Designing a nanobody against ribosomal protein L19

The target is bacterial L19, a protein of the large (50S) ribosomal subunit. The site of interest spans β-strands and nearby loops, with a mix of charged, polar and hydrophobic side chains.

The target sequence is: MNRELNFKVGDIIKVHQRISEGDKTRIQIFEGAVLSIRGRGENKMFTVRKLVGDIAVERIFPLNSPNIEKILIKGQIKQKVTRSKLYFLRHSLQ

The binder starts as this 112-residue nanobody: EVQLVESGGGLVQAGGSLRLSCVASGIDIEYSYMAWYRQPPGNERDWVATIDDDNPYYADSVKGRFTVSRDNAKNTLYLQMNSLEPEDTATYYCWDNDNAIWGQGTLVTVSS

Predicted starting complex, target first:
């Protein structure tokens, strides 16, 4: 299954993941800004960054991961997005 | 077969209002994540609004002017557009995430 890419760098998205805990499955939401989208076709990957308090958390997701239930766009970062600006955000808290 | 059909576009003067409709068939929109996008002439398709479990989300450029809603009995997604500006000129598309399906689009032209 190929998930169509309907979001872009700079969007604020909620990634709904199915998480297995023993015999049970639950939905975990990772919400943050899209920093990058890379790769081709079935191997496309995207990186999402959020802040937990003052700590930056970044996660890389395969676009076609079977564990992603849905991806919801809820906003966009407030300033005009440039690649260099998102790059600086990525490196500022590591 | 899943289909989305947008309507309600047209020519309107700045400051005016339009209501777009997206009629869905082959799916039940009550249980779907859906969104509106727009593509200005010569530009990329941009996200406009999302509705998820009756929680609306909006692009900053349209907040306070646009309202997304749905009527589950009519299986129709709406976009109420108020205080229209020339920069709102675009082809508007509805999107169904579960099936990765776009509608054909409806053209909105806002004149000054």
């Amino acid at each position: 299954m190929n998930r169509e890419l309907n979001f872009k760098v700079g969007d604020i998205i909620k990634v709904h993941q199915r998480i297995s805990e023993g015999d049970k499955t639950r939905i975990q939401i990772f919400e943050g800004a899209v920093l990058s989208i890379r790769g081709r076709g079935e191997n496309k990957m995207f990186t999402v960054r959020k802040l937990v308090g003052d700590i930056a958390v970044e996660r890389i997701f395969p676009l076609n991961s079977p564990n992603i239930e849905k991806i919801l766009i809820k906003g966009q970062i407030k300033q005009k997005v440039t690649r260099s600006k998102l790059y600086f955000l990525r490196h500022s808290l590591q | 077969e899943v289909q989305l059909v947008e309507s309600g576009g047209g020519l309107v003067q700045a400051g005016g209002s339009l209501r777009l409709s997206c009629v869905a068939s082959g799916i039940d929109i009550e249980y779907s994540y859906m969104a509106w996008y727009r593509q200005p002439p010569g530009n990329e398709r941009d996200w406009v609004a999302t509705i998820d479990d009756d929680n609306p989300y909006y692009a900053d450029s349209v907040k306070g002017r646009f309202t997304v809603s749905r009527d589950n009995a009519k299986n129709t997604l709406y976009l109420q557009m108020n205080s229209l500006e020339p920069e709102d000129t675009a082809t508007y598309y509805c999107w169904d995430n579960d099936n990765a399906i776009w509608g054909q689009g409806t053209l909105v032209t806002v004149s000054s």

Every structure and binding outcome here is a computer prediction, with nothing measured in the laboratory. Residues are numbered sequentially along each chain, without an antibody numbering scheme. Each round modifies the best design so far, and only improvements carry forward.

The starting nanobody has no reliable modelled position on L19, so its residues have no assignable contacts. What happens with Y33D in CDR1, the first binding loop, together with D52Q, Y57Q and A59S in CDR2? Predicted affinity is lower. The placement stays uncertain, and no one substitution can be blamed.

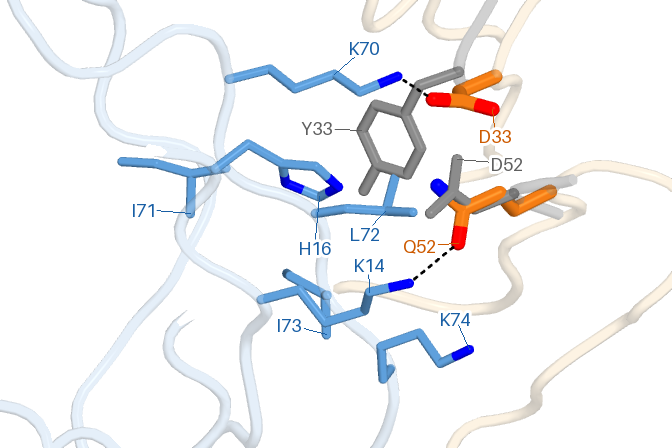
Y33D and D52Q are shown with target K14, H16 and K70 to K74, with old side chains in gray, new ones in orange and target residues in blue. These views use one predicted model apiece and draw its polar contacts as dashes; the description keeps to bonds found in a majority of the models.

What does Y57F do, removing only the hydroxyl from this CDR2 tyrosine? The modelled interaction gets weaker, and there are no dependable contacts to say why.

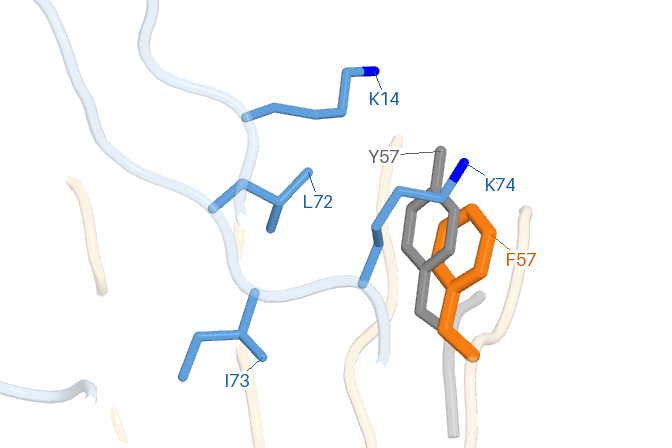
Y57F is shown with target K14, L72, I73 and K74.

How does A100L fare, placing a larger hydrophobic side chain in CDR3? Predicted affinity decreases, and the binder's position remains unresolved.

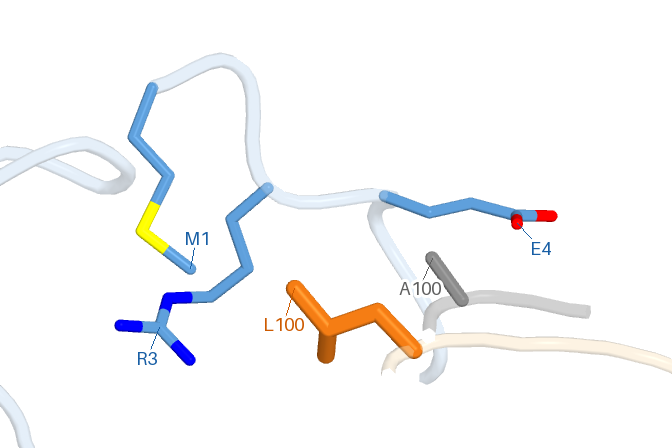
A100L is shown with target M1, R3 and E4.

What about N97M, which trades a polar CDR3 amide for flexible, nonpolar methionine? Predicted affinity is again lower, with no settled interface to interpret.

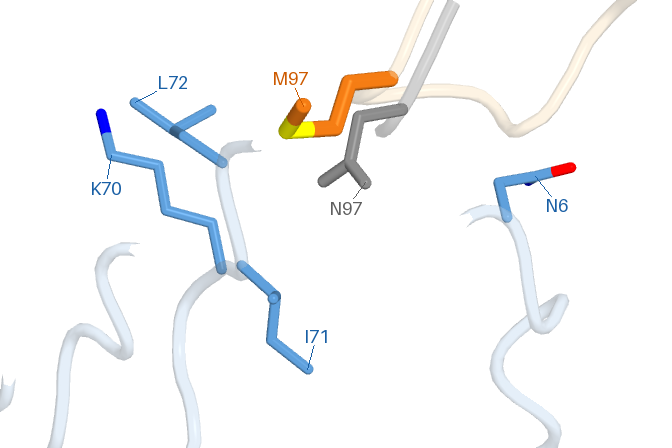
N97M is shown with target N6, K70, I71 and L72.

Does Y33F, which keeps the CDR1 ring but drops its hydroxyl, make a difference? It weakens the modelled interaction and leaves the docking uncertain.

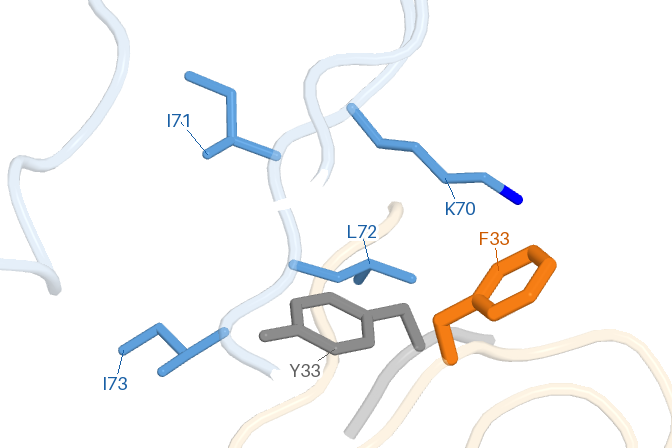
Y33F is shown with target K70 to I73.

How does the larger ring of Y33W compare with the starting tyrosine? Predicted affinity decreases. Neither aromatic replacement gives the binder a definite place on L19.

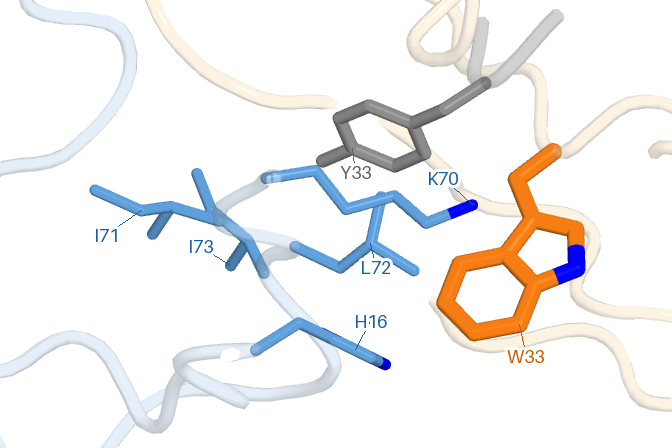
Y33W is shown with target H16 and K70 to I73.

What follows from D52V, which swaps a CDR2 acid for a branched hydrophobic side chain? The modelled interaction gets weaker, and the complex is too uncertain to supply a reason.

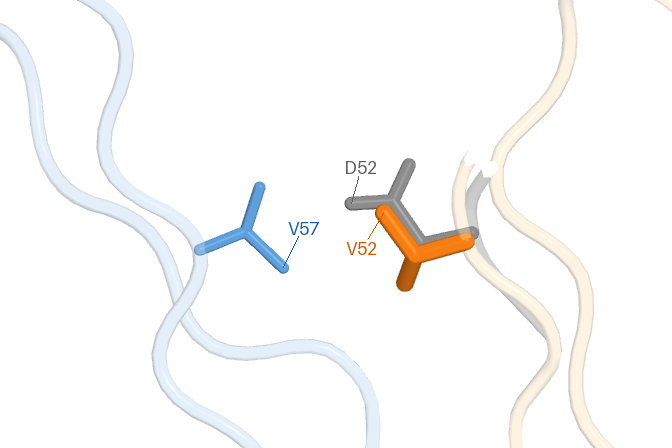
D52V is shown with target V57, with the old binder laid onto the new pose.

What if Y57L replaces the CDR2 ring with an aliphatic side chain? Predicted affinity is lower, still without a trustworthy placement.

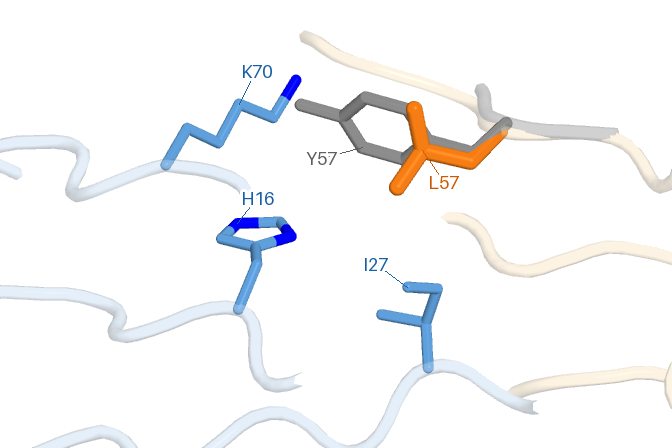
Y57L is shown with target H16, I27 and K70, with the old binder laid onto the new pose.

How does the polar substitution Y57Q do on its own? Predicted affinity decreases, and the contacts remain unknown. The starting sequence is still the best design so far.

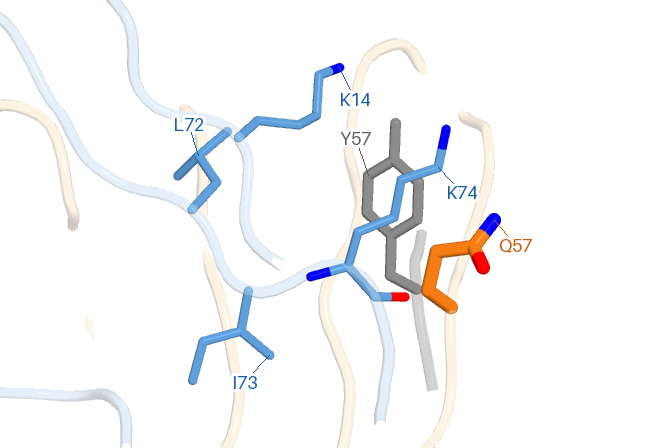
Y57Q is shown with target K14, L72, I73 and K74.

What comes of D52E, which keeps the CDR2 charge and adds one methylene group? Predicted affinity increases, and the substitution is kept. The binder now has a well-defined position, with E52 forming a salt bridge to target K14 and resting against target L72. The extra length probably lets the acid reach the lysine more easily.

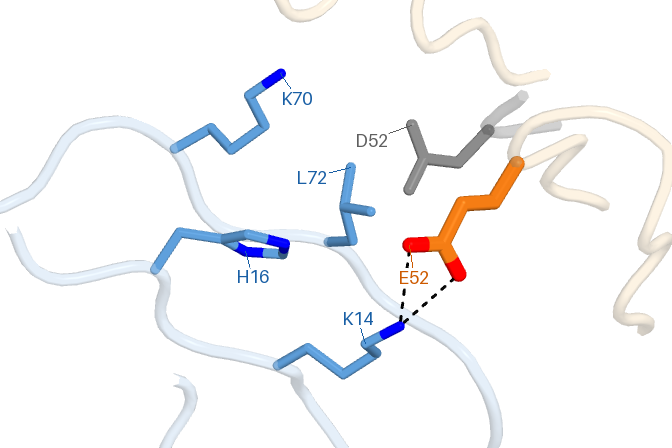
D52E is shown with target K14, H16, K70 and L72.

In this design, binder D98 in CDR3 forms a salt bridge with target K70. What does D98S do? The modelled interaction gets weaker, so D98 stays. Serine finds no lasting partner, and binder N97 also loses its hydrogen bond to the backbone of target I71, suggesting that the charge pair helps hold this loop in place.

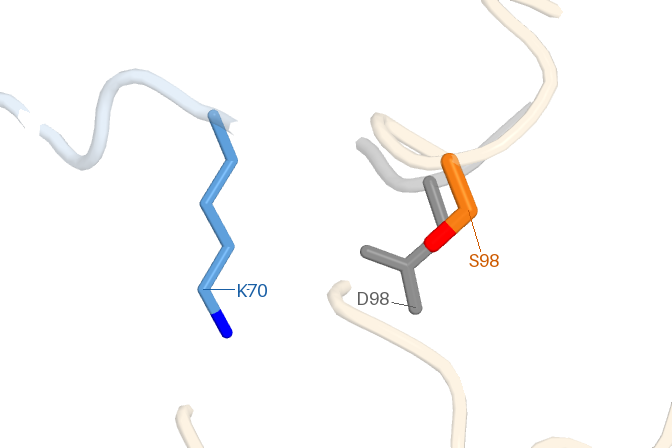
D98S is shown with target K70.

Binder Y33 lies against target K70 and L72. How does Y33D fare as a single substitution? Predicted affinity is higher, and it carries forward. D33 still touches L72 and forms a salt bridge with K70, while binder D98 loses its own bridge to that lysine. An acid seems to suit K70 better than a ring does. The same substitution was part of the unsuccessful first round, so a group's result need not hold for each member.

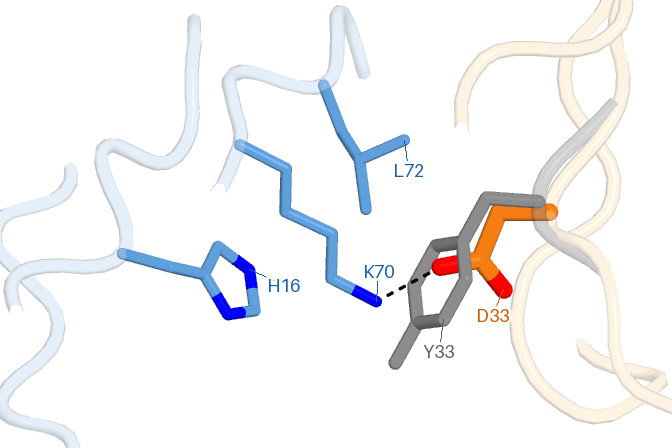
Y33D is shown with target H16, K70 and L72.

Binder T50 hydrogen-bonds to the backbone of target I73, while binder Y57 and W95 touch target K74 and N6, respectively. Binder N97 bonds to the backbone of target I71 and touches L72. What happens with T50S, Y57T, W95V and N97T together? Predicted affinity is far lower, and the set is discarded. The binder no longer docks reliably. Losing two large aromatic surfaces may contribute, but the four effects cannot be separated.

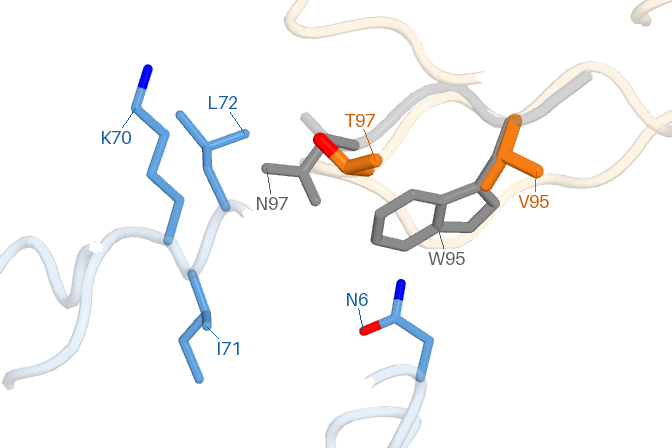
N97T and W95V are shown with target N6 and K70 to L72, with the variant laid onto the earlier design's pose.

What about N97A alone, trimming the side chain that contacts target I71 and L72? The modelled interaction gets stronger, and alanine is kept. A97 gives up the hydrogen bond but still touches L72. Binder E52 gains packing against target K14, and binder D98 regains its bridge to target K70, despite coming close to the like charge of target E69. A small residue may let the loop settle more favorably, outweighing the lost bond.

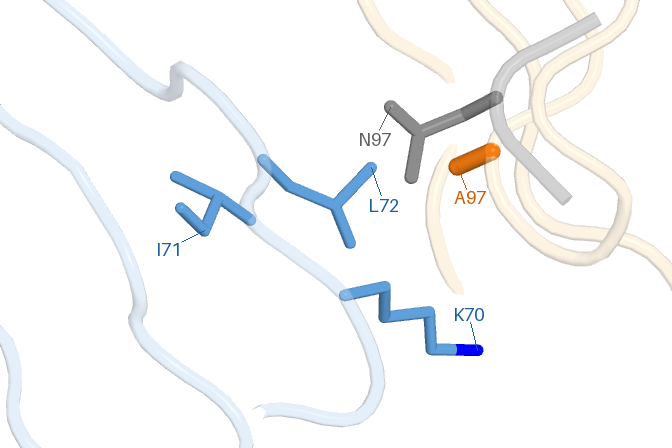
N97A is shown with target K70, I71 and L72.

Binder D53 in CDR2 has no consistent contact with L19. What does removing its side chain with D53G do? Predicted affinity is about the same, and the substitution is not adopted. Glycine has no partner either, and binder A97 loses contact with target L72 at little apparent cost.

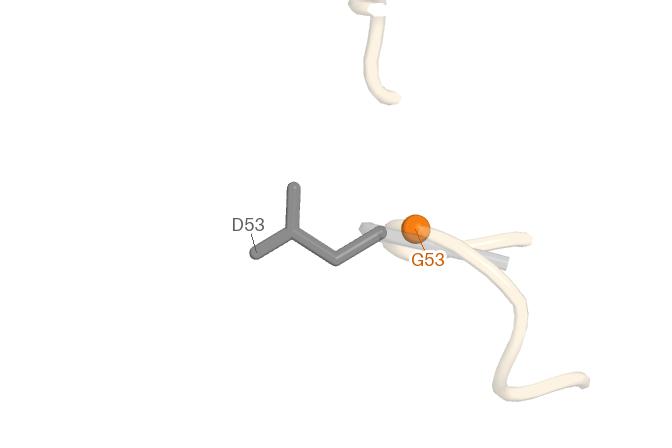
D53G is shown, with no target residue close enough to draw.

Binder E52 now touches target K14 and L72, forms a salt bridge with K14 and hydrogen-bonds to target H16. How does E52Y fare? Predicted affinity decreases, so glutamate stays. Tyrosine lies against all three residues and keeps a hydrogen bond to H16, but cannot form the salt bridge. That loss is the likely cause, and it is not offset by binder D98 moving away from target E69.

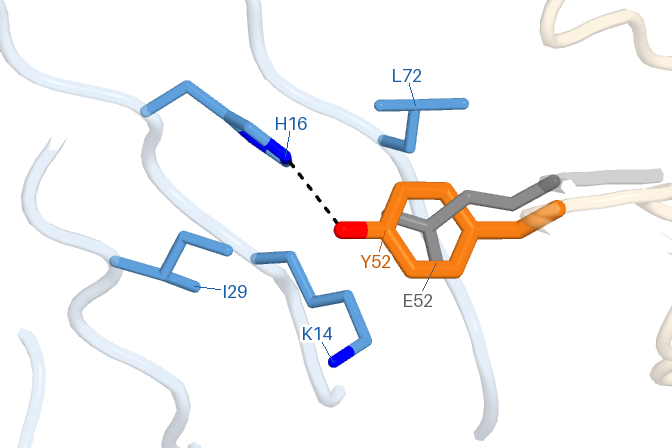
E52Y is shown with target K14, H16, I29 and L72.

Binder D54 in CDR2 has no regular partner on the target. Does D54S matter? The modelled interaction is essentially unchanged, and D54 remains. Serine also makes no lasting contact, which probably explains the indifference.

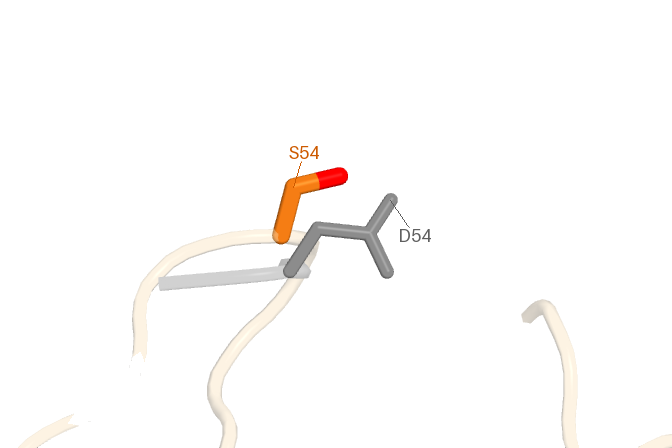
D54S is shown, with no target residue close enough to draw.

What happens when E30R and S32H in CDR1, D53G in CDR2 and N99K in CDR3 replace four residues that lack stable target contacts? Predicted affinity increases, and all four carry forward. None of the new residues engages L19 steadily, and binder A97 loses contact with target L72, so the contacts do not explain the gain. D53G alone was about neutral, and no single member can be credited.

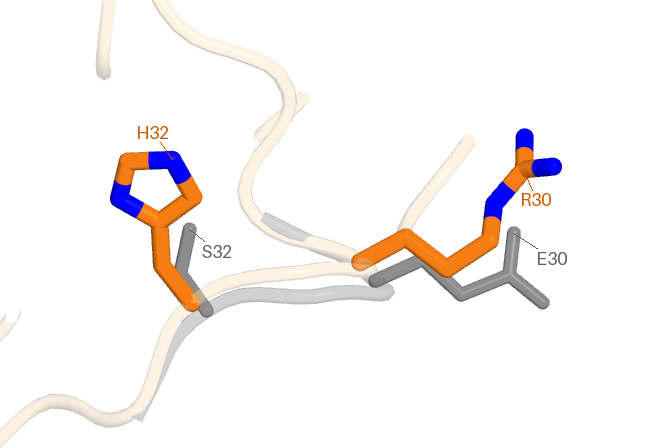
E30R and S32H are shown, with no target residue close enough to draw.

Binder D33 pairs with target K70 and touches target L72. What does D33Y do, restoring the original tyrosine in this altered setting? The modelled interaction gets far weaker, so aspartate stays. The ring contacts target H16, K70 and L72, but the salt bridge is gone and binder E52 loses its packing against L72. The missing charge, perhaps with crowding by the ring, is the likely reason.

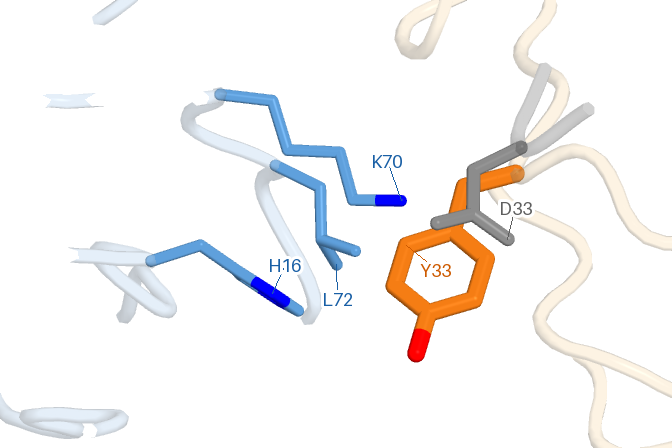
D33Y is shown with target H16, K70 and L72.

The best design overall carries E30R, S32H, Y33D, D52E, D53G, N97A and N99K. Its predicted affinity is far higher than that of the starting nanobody, and its interface is modelled with confidence.

Its sequence is: EVQLVESGGGLVQAGGSLRLSCVASGIDIRYHDMAWYRQPPGNERDWVATIEGDNPYYADSVKGRFTVSRDNAKNTLYLQMNSLEPEDTATYYCWDADKAIWGQGTLVTVSS

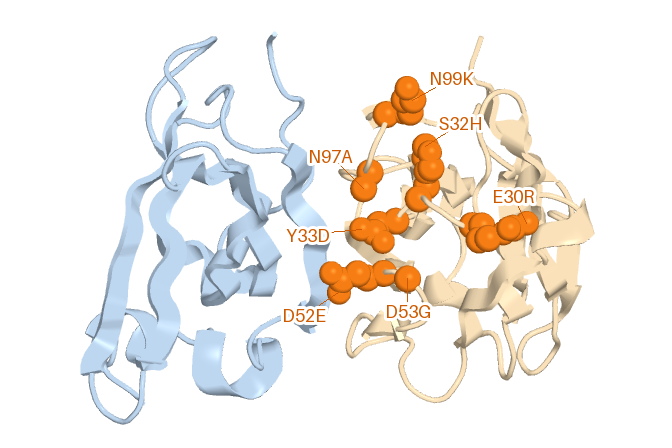
The whole final complex is shown with the target in pale blue, the binder in pale orange and the side chains that differ from the start as orange spheres.

Against this target, the predictions favor acids placed to meet its lysines K14 and K70, with packing around its L72. On the binder, that means glutamate at 52 for K14 and aspartates at 33 and 98 for K70. Small alanine is preferred to asparagine at 97. Placement seems to matter more than overall charge, since removing the acid at 53 or 54 changes little, and one favorable set of substitutions makes the binder more positive.

The binder's framework also carries part of the modelled interface, although these positions are never varied. Its Y37 meets target N6 and I73, its W47 lies along target I73 to Q76, its D46 pairs with target K8, and its D60 and W102 hydrogen-bond to target Q76 and E4, respectively.

The predictions also favor keeping binder T50, Y57 and W95 for their backbone hydrogen bond and aromatic packing, though the evidence for 50 and 95 comes from one combined round. They argue against shrinking those residues together, removing the acid at 98, or trading the salt bridge at 33 or 52 for the broader contact of a tyrosine.